# A nanobody against a Streptomyces BON domain-containing protein

The target, a BON domain-containing protein from Streptomyces: MPEGMLQGIVSRADLLKVFLRPDEDIEEEVRRTVVAYLFPAFSHAIHVNVHEGVVTLRGHVRDTSLVSVAVRLVRAVEGVVDVEPHLTGESTPPTSPESM

The starting nanobody, numbered sequentially like the target: QVQLQESGGGLVQPGGSLRLSCAASGSIVSDLILGWYRQAPGKQREQVATILPSGSIYYADSVKGRFTISRDNAKNTVYLQMNSLKPEDTAVYYCNALDPDDESAPFPSWGQGTQVTVSS

Backbone model:
């Protein structure tokens, strides 16, 4: 069925399933626009799983200070319901006092 | 909110060089995740170069050794120096920025793009 808004032909739950973004499309966008953006050296080592709009990120990263940024970016992807980050790695680099 | 203005695109011969500039306002470039992306006709937008606040730099394999990302804190500007240009480098180039500490701006900011054309 194309993107019809026909009430009463099918249940509302069935219509939502038709209009919900496929998990595979969410996964590809997350991998391309978030993982490759923030962790380009680790893009092959980070597993992206999407189930009913819940995005799970697993793997190792060099700079864990970017994990909260990754969660924020993934949450902004259309169709994402929630984000479960399981990314581990090195500590956040200390703030540099370079202007002193 | 970070605002970005790109410049430096143009027509160049194969083997030539070009420097793209992206002037930022609303935030200090050393505090930002900064990147250059490109999109050729009929292709998806792809990462070219990224520089993190930590100073870590990442390049796409197709440009390593030919392109250099840098930033100038005094001018609040990020650059992409492009050397040994090839016809395959023809694309619209976009700079982007994300303030990792500004949760009120949940999306990267993008420039409008600047055309780079490499042809004889």
């Amino acid at each position: 069925m194309p993107e019809g808004m026909l009430q009463g032909i099918v249940s509302r739950a069935d219509l939502l399933k038709v209009f919900l973004r496929p998990d595979e499309d969410i996964e590809e966008e997350v991998r391309r626009t978030v993982v490759a953006y923030l962790f380009p050296a680790f893009s092959h080592a980070i597993h992206v799983n999407v189930h009913e709009g819940v995005v799970t990120l697993r793997g190792h990263v060099r700079d864990t200070s970017l994990v909260s940024v990754a969660v924020r970016l993934v949450r902004a992807v259309e169709g994402v319901v929630d984000v479960e980050p399981h990314l581990t790695g090195e500590s956040t680099p200390p703030t540099s006092p370079e202007s002193m | 909110q970070v605002q970005l203005q790109e410049s430096g695109g143009g027509l160049v011969q194969p083997g030539g060089s070009l420097r793209l500039s992206c002037a930022a306002s609303g935030s200090i470039v050393s505090d930002l995740i900064l990147g250059w992306y490109r999109q050729a006709p009929g292709k998806q937008r792809e990462q070219v170069a990224t520089i993190l606040p930590s100073g870590s730099i990442y390049y796409a394999d197709s440009v390593k050794g030919r392109f250099t990302i840098s930033r100038d804190n005094a001018k609040n500007t990020v650059y992409l120096q492009m050397n040994s240009l090839k016809p395959e480098d023809t694309a619209v180039y976009y700079c982007n920025a994300l303030d990792p500490d500004d949760e009120s701006a949940p999306f990267p900011s993008w420039g409008q793009g600047t055309q780079v054309t490499v042809s004889s």

All structures and effects on binding described here come from computation, not experiment.

## CDR3 and the target's helices

N96→F is predicted to leave the nanobody a weaker binder. N96, at the base of CDR3, rests against the target's helical residue Y37. With phenylalanine there, the complex cannot be modelled reliably, so no new contacts can be described.

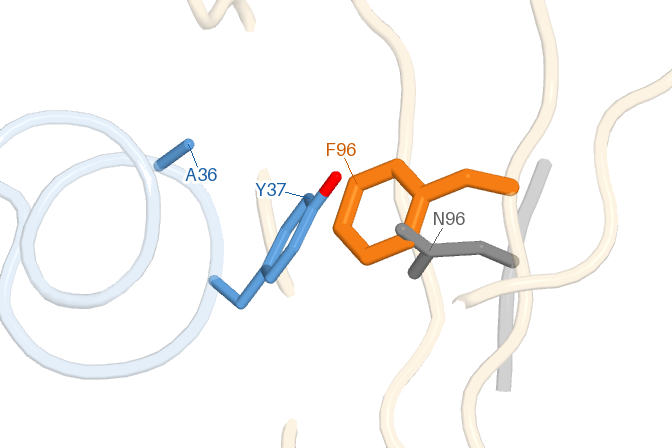
N96→F beside target A36 and Y37, with the old side chain gray, the new one orange and the target's residues blue. The close-ups each come from a single predicted structure, whose polar contacts are dashed; the text follows the consensus of the predictions, so the two can differ.

Grafting P106→N onto the starting design improves its predicted grip. The CDR3 proline only grazes target R72, L73 and A76, whereas asparagine settles against A76, and binder A105 gains a backbone hydrogen bond to target R72. Removing proline's constraint may let the loop fit this helix more closely. The substitution is carried forward.

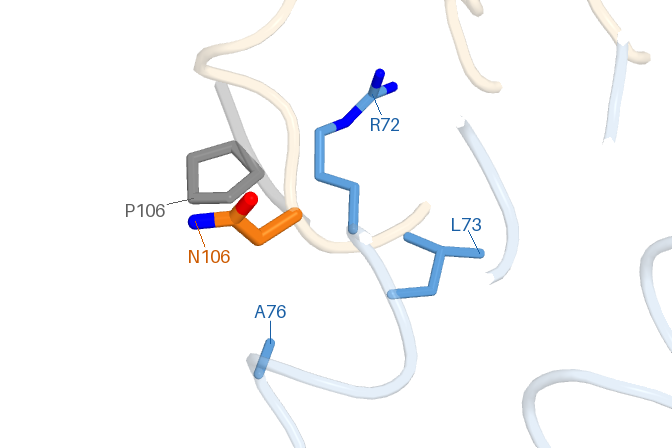
P106→N with target R72, L73 and A76.

With N96→F, now added alongside N106, the nanobody is expected to bind far more loosely than the best design so far. The asparagine makes only glancing contact with target Y37 in this background, and phenylalanine again yields no trustworthy arrangement of the complex.

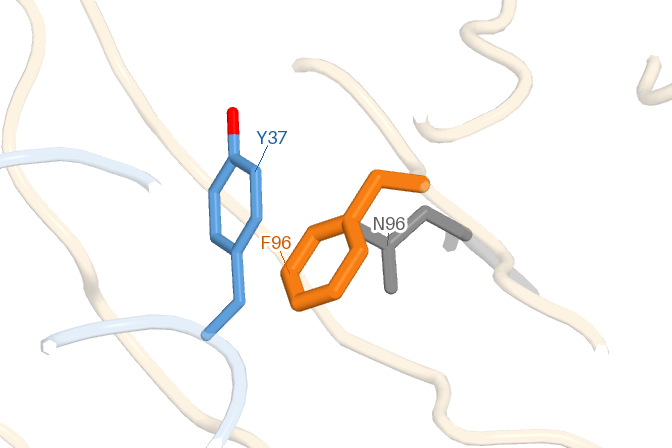
N96→F beside target Y37.

Following F107→Y, predicted binding is about as strong as before. Both rings lie against target A76 from CDR3, and tyrosine adds a hydrogen bond to that residue's backbone. The bond may merely repay the cost of taking a polar group out of water. F107 stays.

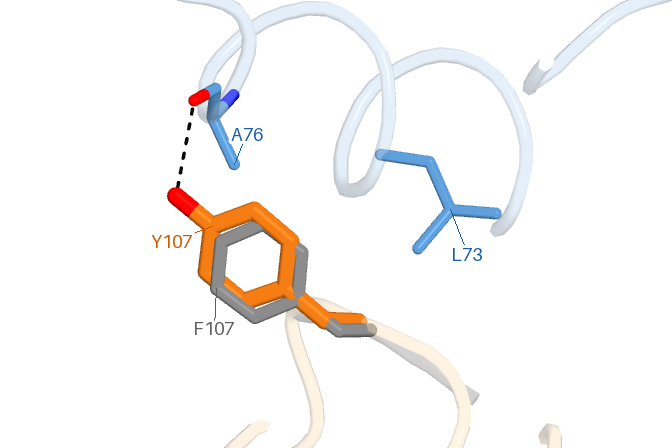
F107→Y with target L73 and A76.

The F107→R substitution enhances computed affinity. Arginine gives up the ring's contact with target A76 and only brushes L73, so the contacts do not explain the gain. A positive charge, or a side chain better suited to water, may help here. R107 is kept.

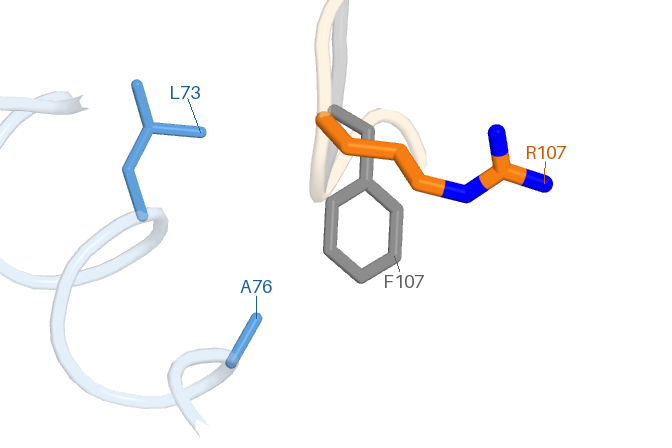
F107→R with target L73 and A76.

R107→E makes for a weaker binder in the model. Glutamate skims target L73 just as arginine does, and the mutant falls behind even though binder L52 closes up against target L66. Charge reversal is a plausible cause, although neither side chain shows a salt bridge.

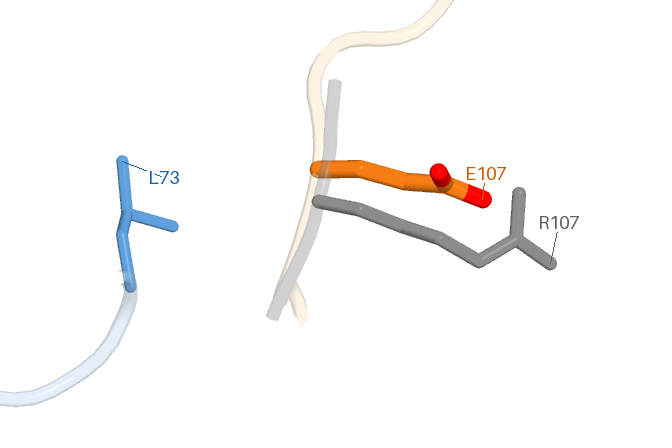
R107→E beside target L73.

## CDR2 and the surface around target P40

Adding L52→F to the best design so far greatly tightens its predicted hold. The CDR2 leucine scarcely reaches target L38 and L66, while phenylalanine lies against both and against the loop residue P40. The larger ring appears to fill a hydrophobic patch, outweighing a lost hydrogen bond between binder Q47 and the backbone of target A36. F52 is retained.

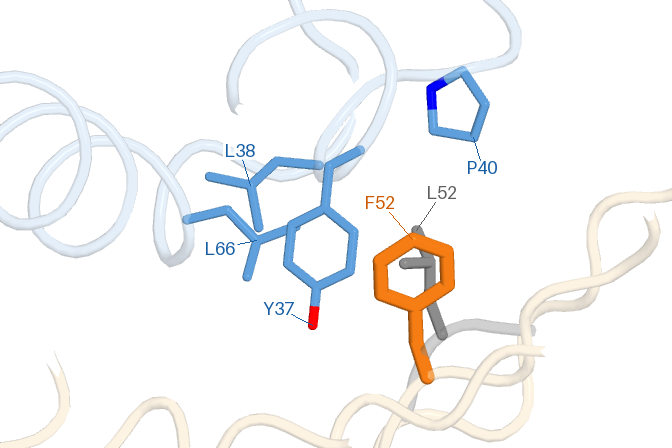
L52→F with target Y37, L38, P40 and L66.

With S56→G, the nanobody is modelled to bind about as well as the best design so far. Neither residue keeps up any contact with the target from this CDR2 position, which probably explains the indifference. Serine remains.

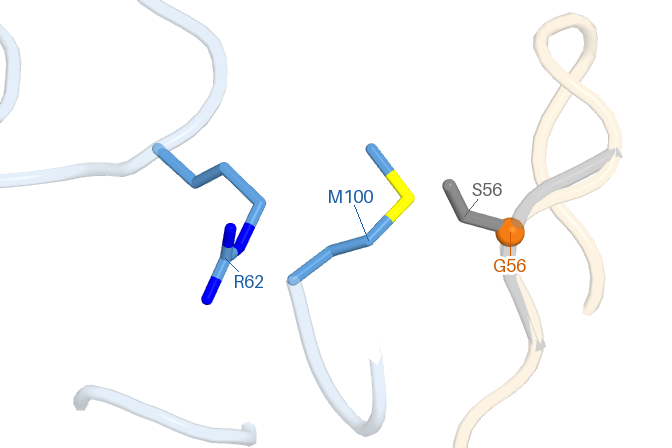
S56→G with target R62 and M100.

## Around target Y37 and its neighbours

Following L98→F, the nanobody is predicted to bind far more weakly. The CDR3 leucine sits against target Y37 and L73. Phenylalanine keeps these partners and reaches V69, but binder D99 loses its backbone hydrogen bond to target R72. The rigid ring may be too bulky to sit here without disturbing the fit.

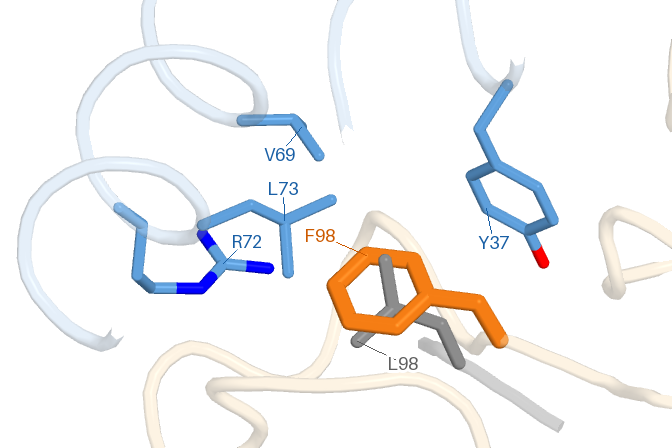
L98→F with target Y37, V69, R72 and L73.

The Y58→L substitution sharply reduces computed affinity. Both side chains meet target P40 from CDR2, so the identity of the partner does not explain the loss. Aromatic faces often stack well on proline rings, and leucine probably makes a poor replacement for that flat surface.

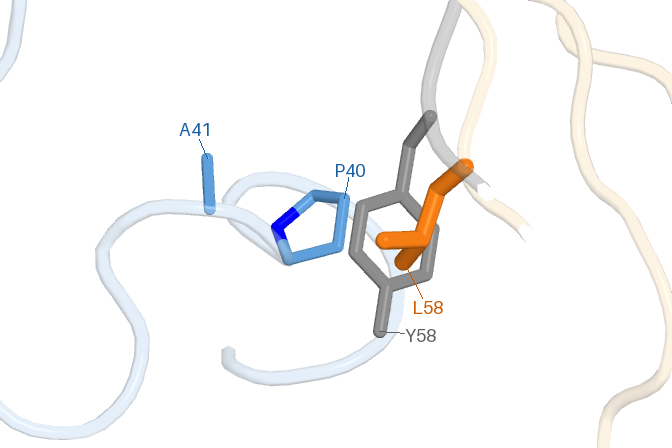
Y58→L with target P40 and A41.

N96→V leaves a design expected to bind less well. Valine presses against target Y37, which asparagine hardly meets. The same target residue gains backbone hydrogen bonds with binder I33 and L98, and contact with the binder's own framework Y37. These additions do not account for a decline, and valine's modest size argues against bulk alone.

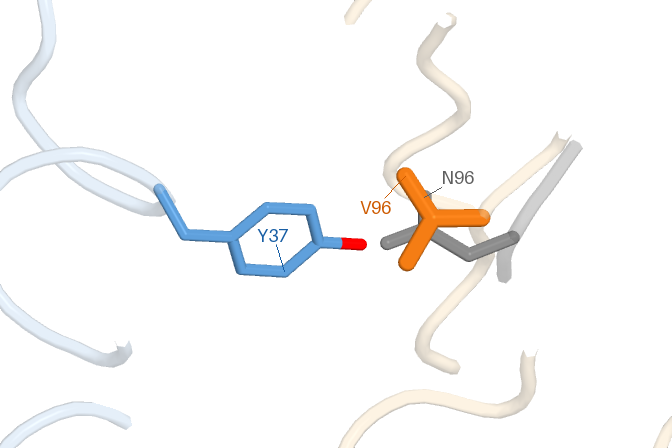
N96→V beside target Y37.

## The two ends of CDR3

Grafting N106→E onto the best design so far leaves its predicted grip essentially unchanged. Glutamate leans on target A76 as asparagine does. That both serve suggests the earlier gain owes more to removing proline than to asparagine in particular. N106 stays.

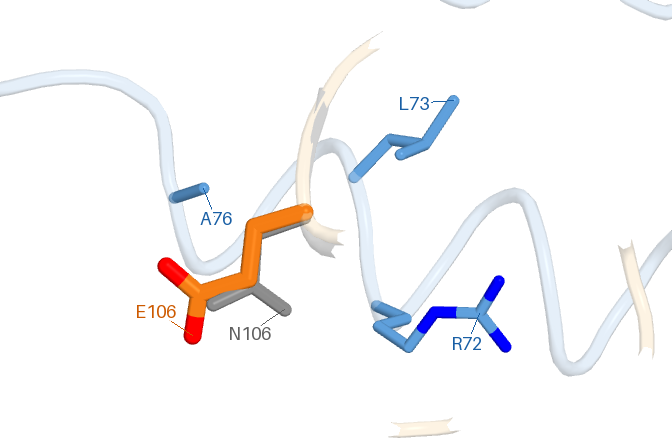
N106→E with target R72, L73 and A76.

With N96→L, the nanobody binds more loosely in the model. Leucine makes firmer contact with target Y37, the backbone hydrogen bonds involving binder I33 and L98 appear again, and binder Q47 bonds to the backbone of target A36. Yet every hydrophobic replacement tried here fares worse, suggesting that asparagine's polar amide has a role the target contacts do not reveal.

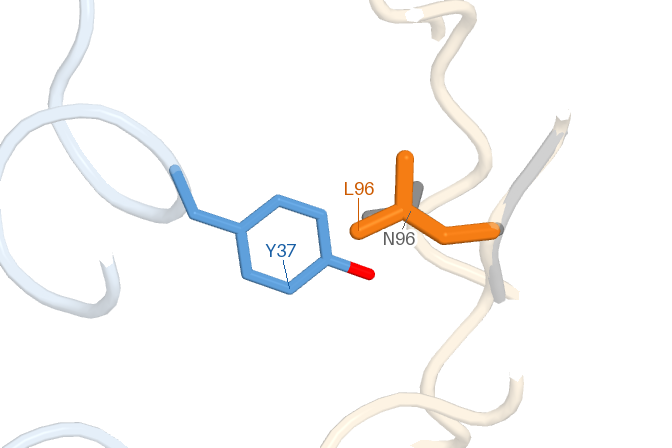
N96→L beside target Y37, with the old binder superimposed on the new pose.

## CDR1, CDR3 and the helical surface

Following I33→Y, predicted binding is far weaker. The CDR1 isoleucine nestles against target Y37, while tyrosine contacts both Y37 and L38 and hydrogen-bonds to their backbones. Binder Y37, Q47 and Y58 also gain contacts, with target Y37, P40 and A41 respectively. However, binder F52 loses target L38, so the tyrosine may be crowding out a more valuable interaction.

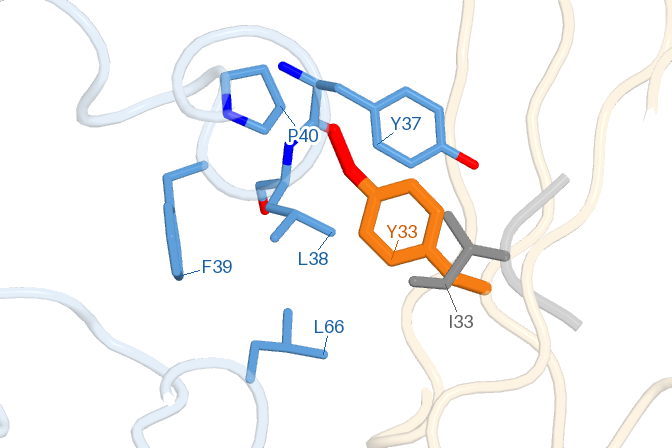
I33→Y with target Y37, L38, F39, P40 and L66.

The L98→M substitution is roughly neutral for computed affinity and is not kept. Methionine preserves the contacts with target Y37 and L73, and binder Y58 gains target A41. Binder D99 loses its bond to target R72, as it does with phenylalanine, so that loss alone is unlikely to explain the ring's penalty. A flexible aliphatic chain seems simply to fit better.

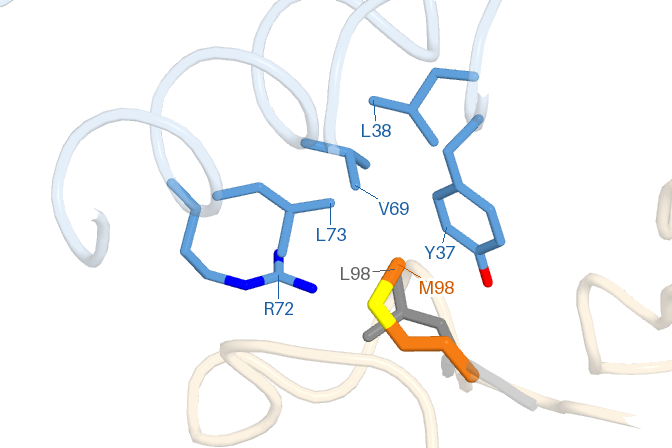
L98→M with target Y37, L38, V69, R72 and L73.

R107→D leaves the nanobody a weaker predicted binder. Arginine's light touch on target L73 gives way to no lasting contact. Both acidic replacements fall short of arginine, which supports a preference for positive charge without proving it.

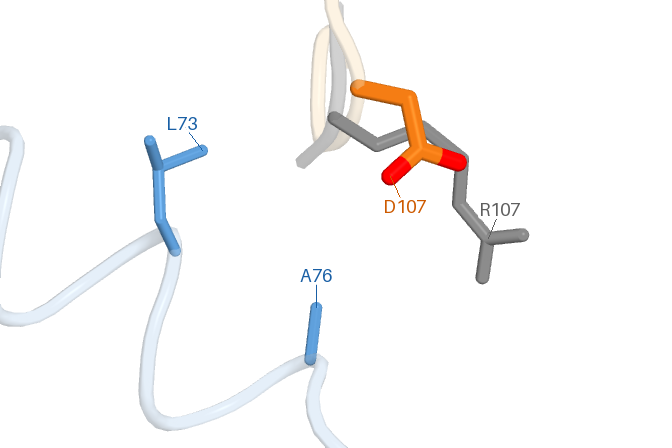
R107→D with target L73 and A76.

## What the target asks of a binder

The best design overall carries L52→F + P106→N + F107→R. Its interface is modelled with confidence, and it is predicted to bind far better than the starting nanobody.

Its sequence: QVQLQESGGGLVQPGGSLRLSCAASGSIVSDLILGWYRQAPGKQREQVATIFPSGSIYYADSVKGRFTISRDNAKNTVYLQMNSLKPEDTAVYYCNALDPDDESANRPSWGQGTQVTVSS

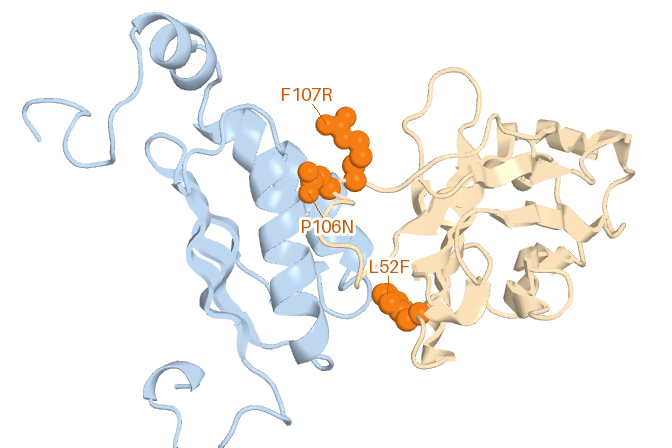
The whole final complex, with the target pale blue, the binder pale orange and the side chains that differ from the start as orange spheres.

The predictions favor aromatic rings in CDR2, with binder F52 covering target L38, P40 and L66, and binder Y58 against P40. Target Y37 is met by binder I33, L98 and P108. Here the preference is for aliphatic side chains: isoleucine at 33, and leucine or methionine at 98.

Along the other helical stretch, target R72 forms hydrogen bonds with the backbone of binder D99, P100, D102 and A105, so the shape of CDR3 probably matters. The predictions favor asparagine or glutamate over proline at binder position 106, against target A76, and arginine at 107 despite its scant contact. Position 56 accepts serine or glycine.

They disfavor tyrosine at binder position 33, leucine at 58, phenylalanine at 98, hydrophobic replacements for N96 and acidic replacements for R107. Extra contacts are an unreliable guide on this target, since several mutants gain them while losing predicted affinity.